# Substitutions in a nanobody directed at HisH

The target is the bacterial imidazole glycerol phosphate synthase subunit HisH: MIALIDYGSGNLRSVQRALMKVGADVRVVSKPEELKDARAVVLPGVGAFDDCVNALNKQHMLAASKEFMKTGRPFLGICVGYQALFEKSEEFNSCAAGLGIFKGKVVRFAEKPGLKIPQIGWNQIEVAKQDCPLFKGIASGSYVYFVHSFFPQPMDTSIVATRTDYGQPFASSVWKDNVYATQFHPEKSQKIGLQLLKNFVKLAAN

The starting binder is a nanobody (VHH): QVQLQESGGGLVQAGGSLRLSCAASGNTFSFFVMGWYRQAPGKEREFVAAIDDDGDTDYADSVKGRFTISRDNAKNTVYLQMNSLKPEDTAVYYCASLLGFYWGQGTQVTVSS

Structure prediction before any mutation:
């Protein structure tokens, strides 16, 4: 059983449908105790950093997610679920603290002539960690779907699984131990996104 | 587009000190998390220390309290002050920038007992 955390995120149904399509036994959960027996956890999220972090804290799900990660079972954060793994955000008026399991802050794209912010659309990923299980069967240069103005800036570059260039290079996904996270939306990335989710589901079967 | 050049490596006795420097050239230095990594023979490259554009730092547990990372943005240079050196600190030390897109050539540090 793969637990999909429901805290009111706008991409919950899209993530649920994509996981089911690749063969996952998915249960939507909203309480910490529902994570105890999960083989893997998915943390979705769209929108403002503070809104997502505060909603998760109200349900005690940030702390529960941190405890789940200690089990060594696979964890996947998507978009704001990726950002929530870091310490803080530079988003306007942000004051909520993220999980801080990864050192660094969430920053906005720098203004440049001709660069539209937010990034909306398809862009390429460069695989920086060829041994990352999520990218099995996914080549560098593959297109995935992005919709964001902010991205994490890890202090330790060794966790970066993929890099993407949009006016500046940024960490489009990370991997350390059992924790995976993507800034892009695999649930909206068609064939490539479904392959990534299938690879994640396979990790949960072990 | 960004070039990194390490210097300051060498042979030192256990308990001694060295200061490594990394000179950066190119147009995006002020936005980078700059880091030091090391690779001992037969081992994978490992994280040592990092510093961001606000001056916040992070260290591997094995070097906390002994190593200090700093930056001088006017000189586009990042430093690693290494004190109380141990034989297990022997490695090639690399400066890295921008999510590992840019790496220096490395500088050898050898700590004798």
């Amino acid at each position: 059983m793969i637990a999909l955390i429901d805290y009111g995120s706008g991409n919950l149904r899209s993530v649920q449908r994509a996981l089911m399509k690749v063969g996952a036994d998915v249960r939507v959960v909203s309480k910490p105790e529902e994570l105890k027996d999960a083989r893997a956890v998915v943390l979705p999220g769209v929108g403002a950093f503070d809104d997502c972090v505060n909603a998760l804290n109200k349900q005690h799900m940030l702390a529960a997610s941190k405890e789940f990660m200690k089990t060594g079972r696979p964890f996947l954060g998507i978009c704001v679920g990726y950002q929530a793994l870091f310490e803080k955000s530079e988003e306007f008026n942000s004051c909520a603290a993220g999980l801080g399991i990864f050192k660094g802050k969430v920053v906005r794209f720098a203004e440049k002539p001709g660069l539209k912010i937010p990034q909306i659309g398809w862009n390429q990923i460069e695989v920086a960690k060829q041994d990352c299980p999520l990218f099995k069967g996914i080549a560098s240069g593959s297109y995935v779907y992005f919709v964001h103005s902010f991205f994490p800036q890890p202090m330790d570059t060794s966790i970066v699984a993929t890099r993407t260039d949009y006016g500046q290079p940024f960490a489009s996904s990370v991997w350390k131990d059992n924790v995976y996270a993507t800034q892009f939306h695999p649930e909206k990335s068609q064939k490539i996104g479904l392959q990534l989710l299938k690879n994640f589901v396979k990790l949960a079967a072990n | 587009q960004v070039q990194l050049q390490e210097s300051g490596g060498g042979l030192v006795q256990a308990g001694g000190s060295l200061r490594l420097s990394c000179a950066a050239s190119g147009n995006t230095f002020s936005f980078f998390v700059m880091g030091w990594y090391r690779q001992a023979p037969g081992k994978e490259r490992e994280f040592v220390a990092a510093i961001d554009d606000d001056g916040d730092t992070d260290y591997a547990d094995s070097v906390k309290g002994r190593f200090t990372i700093s930056r001088d943005n006017a000189k586009n240079t990042v430093y690693l002050q290494m004190n109380s050196l141990k034989p297990e600190d022997t490695a090639v030390y690399y400066c890295a920038s921008l999510l590992g897109f840019y790496w220096g050539q490395g500088t050898q540090v050898t700590v004798s007992s």

Residues are numbered sequentially along each chain, not by an antibody convention. The site centres on target Q153 to A171, where M155, V160, P169, F170 and A171 offer nonpolar surface. Charged target residues accompany them, including K88, E90 and K105 in one area and E126, R163 and D165 in another.

At the start, the binder's CDR1 and CDR2 loops gather around target M155, and CDR2 also reaches K105. Framework residues F47 and Y37 meet target D156 and T157, respectively, while CDR3 lies against target R163 and P169. All structures and binding outcomes here are computed predictions, not measurements.

## 1. V33W

V33W in CDR1 lowers predicted affinity. The valine rests against target Q153 and M155, whereas the tryptophan variant cannot be placed reliably on the target. The indole may be too large for this space, although no dependable structure shows it. The starting design remains the running best.

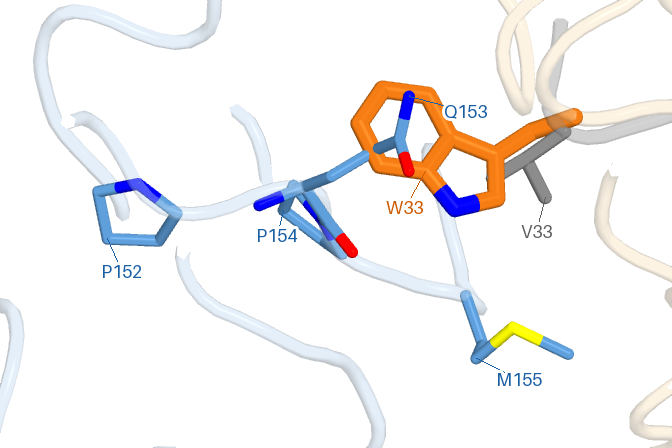
V33W near target Q153 and M155, with the variant laid onto the earlier pose, the old side chain gray, the new one orange and target residues blue. Only one of the repeated predictions is pictured each time, with dashes for its possible hydrogen bonds; the text follows the consensus of the predictions, so the two can differ.

## 2. L98I

With L98I in CDR3, predicted affinity is essentially unchanged. Leucine sits against target P169, and isoleucine, which branches closer to the backbone, only grazes it. The exact fit here seems to matter little, and leucine stays.

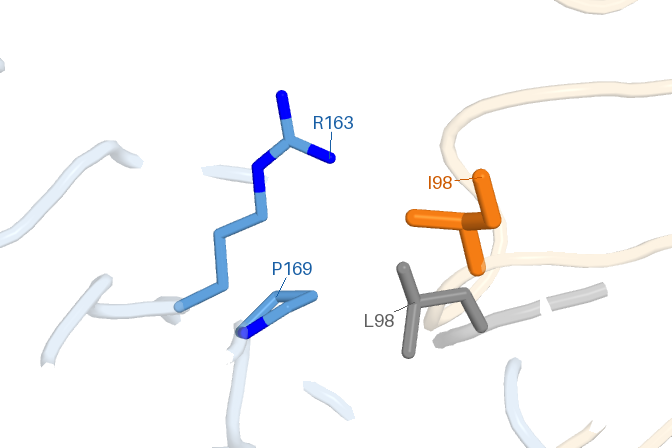
L98I beside target R163 and P169.

## 3. D53F/L99I

The D53F/L99I variant is inferior by the score and is set aside. In the running best, binder D53 forms a salt bridge with target K105. Binder L99 nestles among target V160, R163, P169, F170 and A171, with a backbone hydrogen bond to R163. The variant's placement is uncertain, so its contacts cannot be read, and the decline cannot be assigned to either substitution.

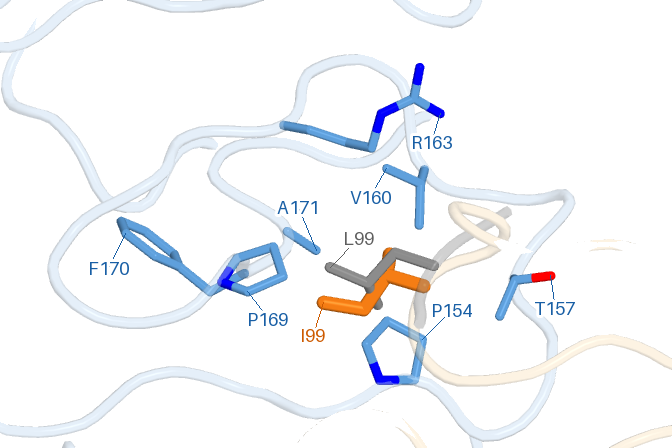
L99I among target V160, R163, P169, F170 and A171.

## 4. F101R

F101R in CDR3 gives much higher predicted affinity. Phenylalanine lies against target E126, R163 and P169 but offers no charge to the nearby carboxylates. Arginine forms salt bridges with target E126 and D165 while staying in contact with R163. Pairing with the acids apparently outweighs repulsion from that positive neighbour. This variant becomes the running best.

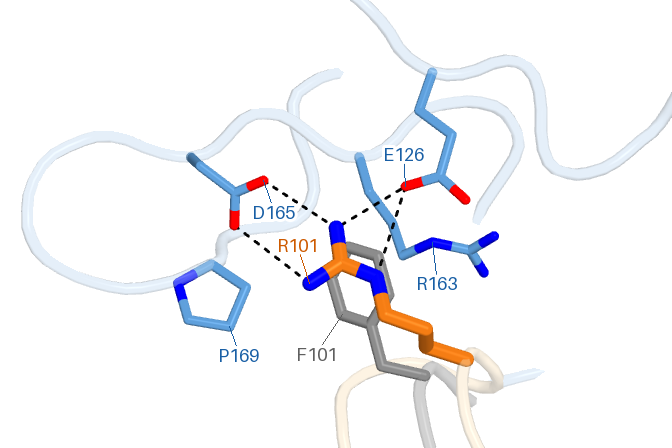
F101R with target E126, R163, D165 and P169.

## 5. R101W

The modelled interface deteriorates sharply with R101W. Tryptophan hydrogen-bonds to target E126 and lies against E126, R163 and P169, but the salt bridges to E126 and D165 are gone. A neutral donor on a broad ring seems a poor replacement for a positive charge, and R101 is retained.

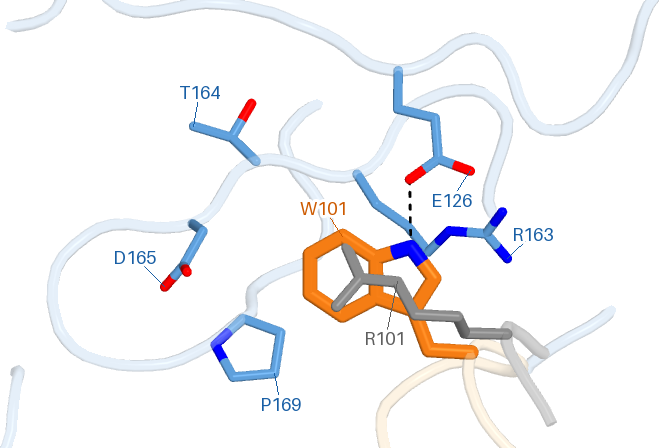
R101W with target E126, R163, D165 and P169.

## 6. T57I

T57I in CDR2 leaves predicted affinity about where it was. Threonine and isoleucine both make only glancing contact with target M155, so the added hydrophobic character probably has little to act on. The substitution is not carried forward.

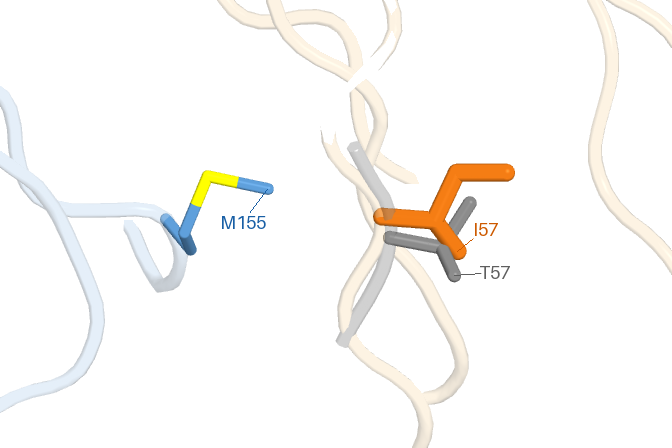
T57I near target M155.

## 7. G100R

The CDR3 variant G100R is far inferior by the score. Glycine only brushes target T157 and R163, while arginine settles against T157 and S158. Elsewhere, binder D56 gains a salt bridge with target K88, and binder Y37 loses a hydrogen bond that it makes to target D156 in the running best. Accommodating the side chain may shift the binder or strain the loop, at a cost the new contacts do not repay. Glycine stays.

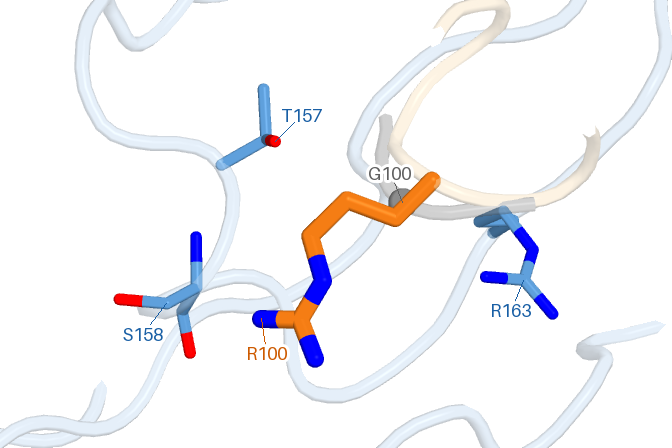
G100R beside target T157, S158 and R163.

## 8. G100L

Predicted affinity is much lower with G100L, which is discarded. Glycine's faint contacts with target T157 and R163 give way to a faint contact between leucine and target P169. That exchange does not explain so large a decline. The loop may depend on glycine's small size or backbone freedom.

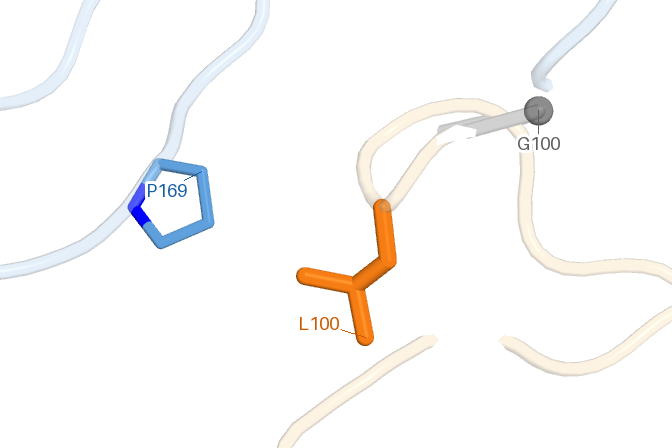
G100L near target P169, with the old binder laid onto the new pose.

## 9. L99R

With L99R, the modelled interface deteriorates greatly. Arginine makes a hydrogen bond to the backbone of target P169, but gives up leucine's fit among V160, R163, P169, F170 and A171, along with the backbone hydrogen bond to R163. This largely nonpolar recess appears ill suited to a long, charged side chain. The running best is unchanged.

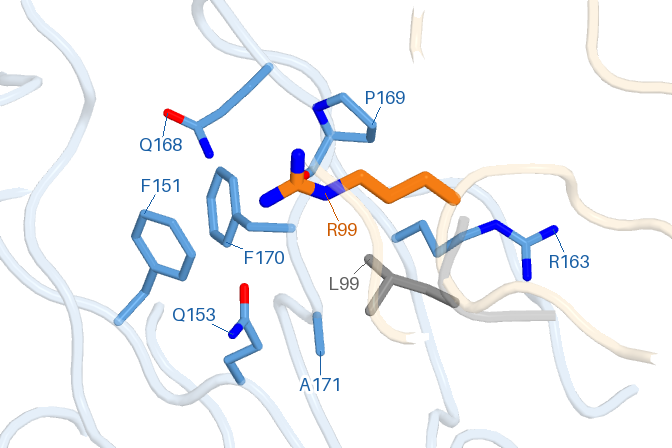
L99R with target Q153, R163, P169, F170 and A171.

## 10. G100M

G100M lowers predicted affinity and is not kept. Methionine lies along target T157 and S158, making more contact than glycine does, but neighbouring binder L99 loses touch with target V160. Even a flexible side chain at position 100 seems to disturb the seating of CDR3.

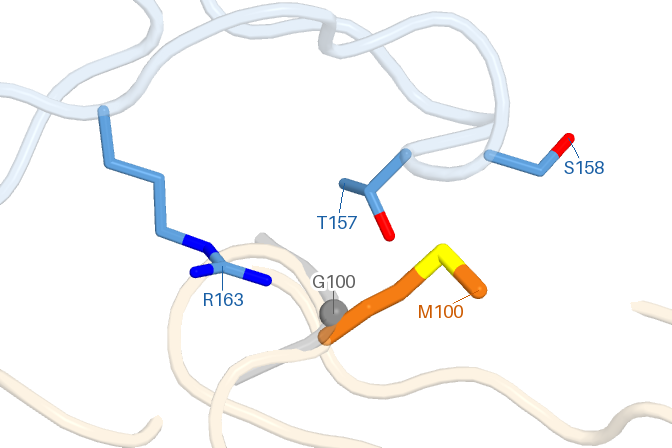
G100M beside target T157, S158 and R163.

## 11. G100F

By the score, G100F is far inferior to the running best. The ring meets target T157 and S158, while binder Y37 loses its hydrogen bond to target D156 and binder R101 loses its packing against target R163. As with arginine and methionine, local gains come with losses elsewhere, which suggests that bulk here is hard to accommodate. Glycine is again retained.

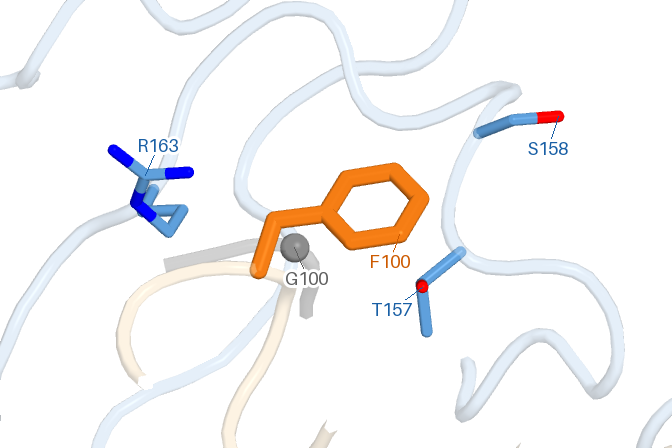
G100F beside target T157, S158 and R163.

## 12. D53L

D53L makes no appreciable difference to predicted affinity. The aspartate's salt bridge with target K105 disappears, and leucine finds no lasting partner. The bridge may be worth little on balance, perhaps because binder D54 also pairs with K105. D53 stays in the running best.

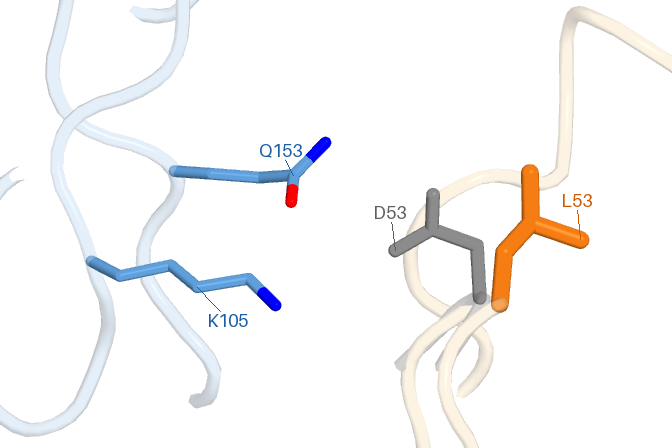
D53L near target K105 and Q153.

## 13. L99A

The modelled interface improves with L99A, and this variant becomes the running best. Alanine gives up leucine's contact with target P169, but still meets V160, R163, F170 and A171 and keeps the backbone hydrogen bond to R163. Binder R101 now rests against target P169 in place of R163.

The changes extend beyond CDR3. Binder D56 gains a salt bridge with target K88, and binder D53 comes near the like charge of target E90. Binder Y37 loses its hydrogen bond to target D156, and binder D52 its salt bridge with target K105. A methyl group seems sufficient for the recess and may let the whole binder settle more favorably.

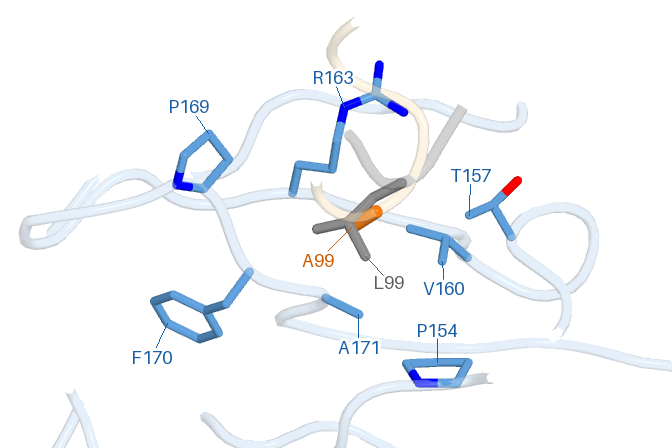
L99A among target V160, R163, P169, F170 and A171.

## 14. R101L

R101L brings much lower predicted affinity. Leucine contacts target R163 and P169 but cannot replace the salt bridges with E126 and D165. Binder A99 also loses contact with target F170 and A171, suggesting that arginine helps hold the adjacent part of the loop in place. R101 is kept.

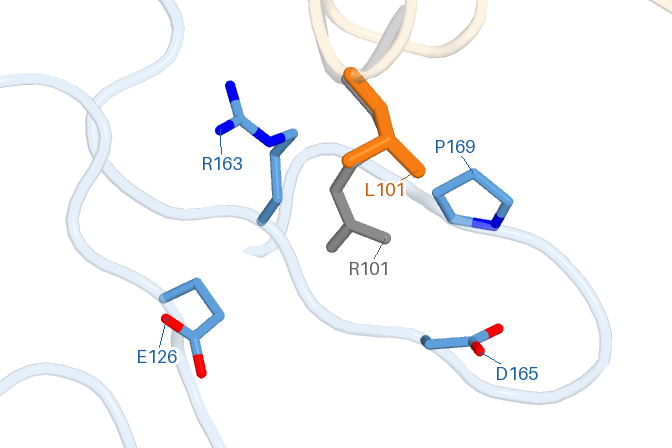
R101L with target E126, R163, D165 and P169.

## 15. D52N/D54S

The CDR2 variant D52N/D54S is superior by the score, and both substitutions are carried forward. Binder D52 only skims target K105 and M155, whereas asparagine sits against M155. At position 54, aspartate forms a salt bridge with target K105 but lies near the negative E90. Serine holds K105 through a hydrogen bond without that repulsion. Reducing the loop's negative charge plausibly helps, as may the closer packing, but the effects of the substitutions cannot be separated.

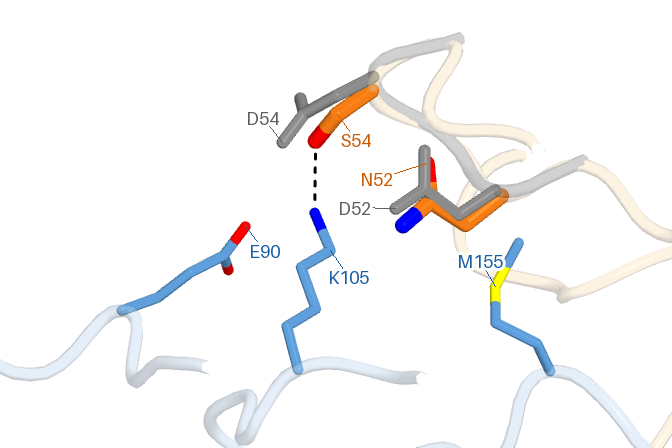
D52N/D54S with target E90, K105 and M155.

## 16. R101F

Restoring the original residue through R101F makes the modelled interface deteriorate severely. Phenylalanine contacts target A128 and R163 and makes a backbone hydrogen bond to R163, but the salt bridges with E126 and D165 vanish. Binder A99 loses both its packing and its backbone hydrogen bond with target R163. Binder Y37 regains its bond to target D156, and binder D53 is no longer close to target E90, yet these changes evidently do not compensate. Arginine stays.

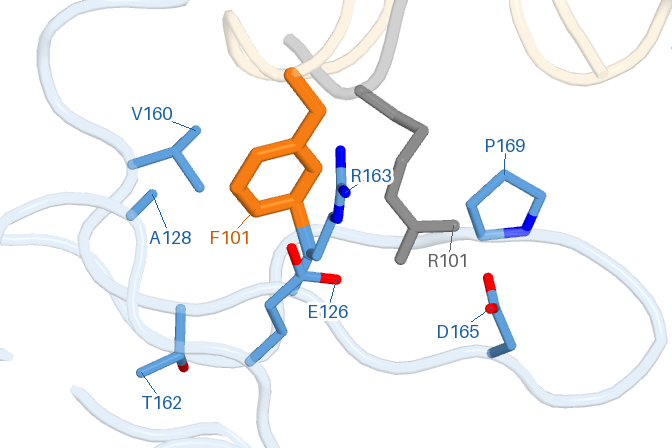
R101F with target E126, A128, R163 and D165.

## 17. F29E/D56Y

Predicted affinity is far lower for F29E/D56Y, and neither substitution is kept. Binder F29 in CDR1 lightly touches target K112, G167 and Q168, while glutamate has no persistent contact. At position 56, tyrosine trades the salt bridge with target K88 for a hydrogen bond to E87 and packing against E87 and M155. Binder D53 leaves the vicinity of target E90, but both D53 and S54 lose their bonds to target K105. Disruption of this polar network is a plausible cause, although neither substitution is tested alone.

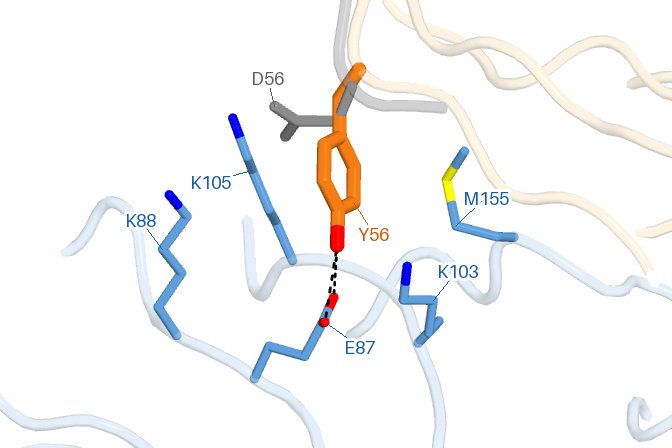
D56Y with target E87, K88, K105 and M155.

## The final design and what the target favors

The best design overall carries D52N/D54S/L99A/F101R. It is far superior to the start by the score, and its interface is predicted with confidence.

Its sequence is: QVQLQESGGGLVQAGGSLRLSCAASGNTFSFFVMGWYRQAPGKEREFVAAINDSGDTDYADSVKGRFTISRDNAKNTVYLQMNSLKPEDTAVYYCASLAGRYWGQGTQVTVSS

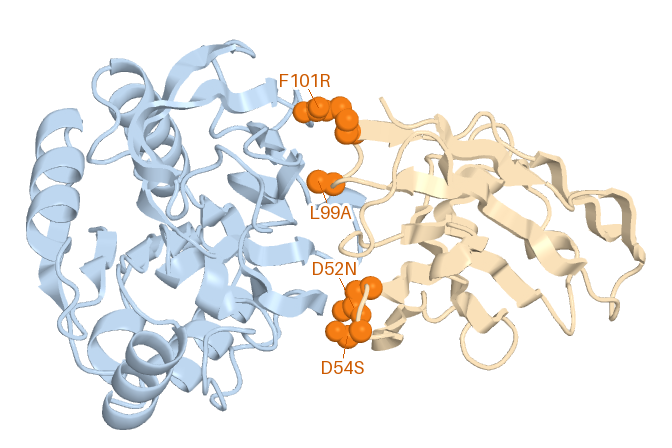
The whole final complex, with the target pale blue, the binder pale orange and the side chains that differ from the start as orange spheres.

The predictions most clearly favor arginine at binder position 101, paired with target E126 and D165. Phenylalanine, tryptophan and leucine there all give much lower predicted affinity. Position 100 favors glycine over every replacement tried, whether charged, aliphatic or aromatic. Position 99 favors a small nonpolar side chain against target F170 and A171, with its backbone hydrogen-bonded to R163: alanine is preferred to leucine, and arginine is strongly disfavored.

In CDR2, the predictions favor the neutral polar pair N52 and S54, facing target M155 and K105, while binder D56 pairs with target K88. Binder V33, A50 and D58 complete the surface around target M155, and binder F31 makes a backbone hydrogen bond to target Q153. Framework Y37 and F47 hold target T157 and D156, although no variant tests them. Positions 53, 57 and 98 tolerate D53L, T57I and L98I without benefit.

The changes to avoid, by these predictions, are loss of the positive charge at 101, added bulk at 100 or 33, and a long charged side chain at 99. A new local contact should always be weighed against what it displaces elsewhere in the modelled interface.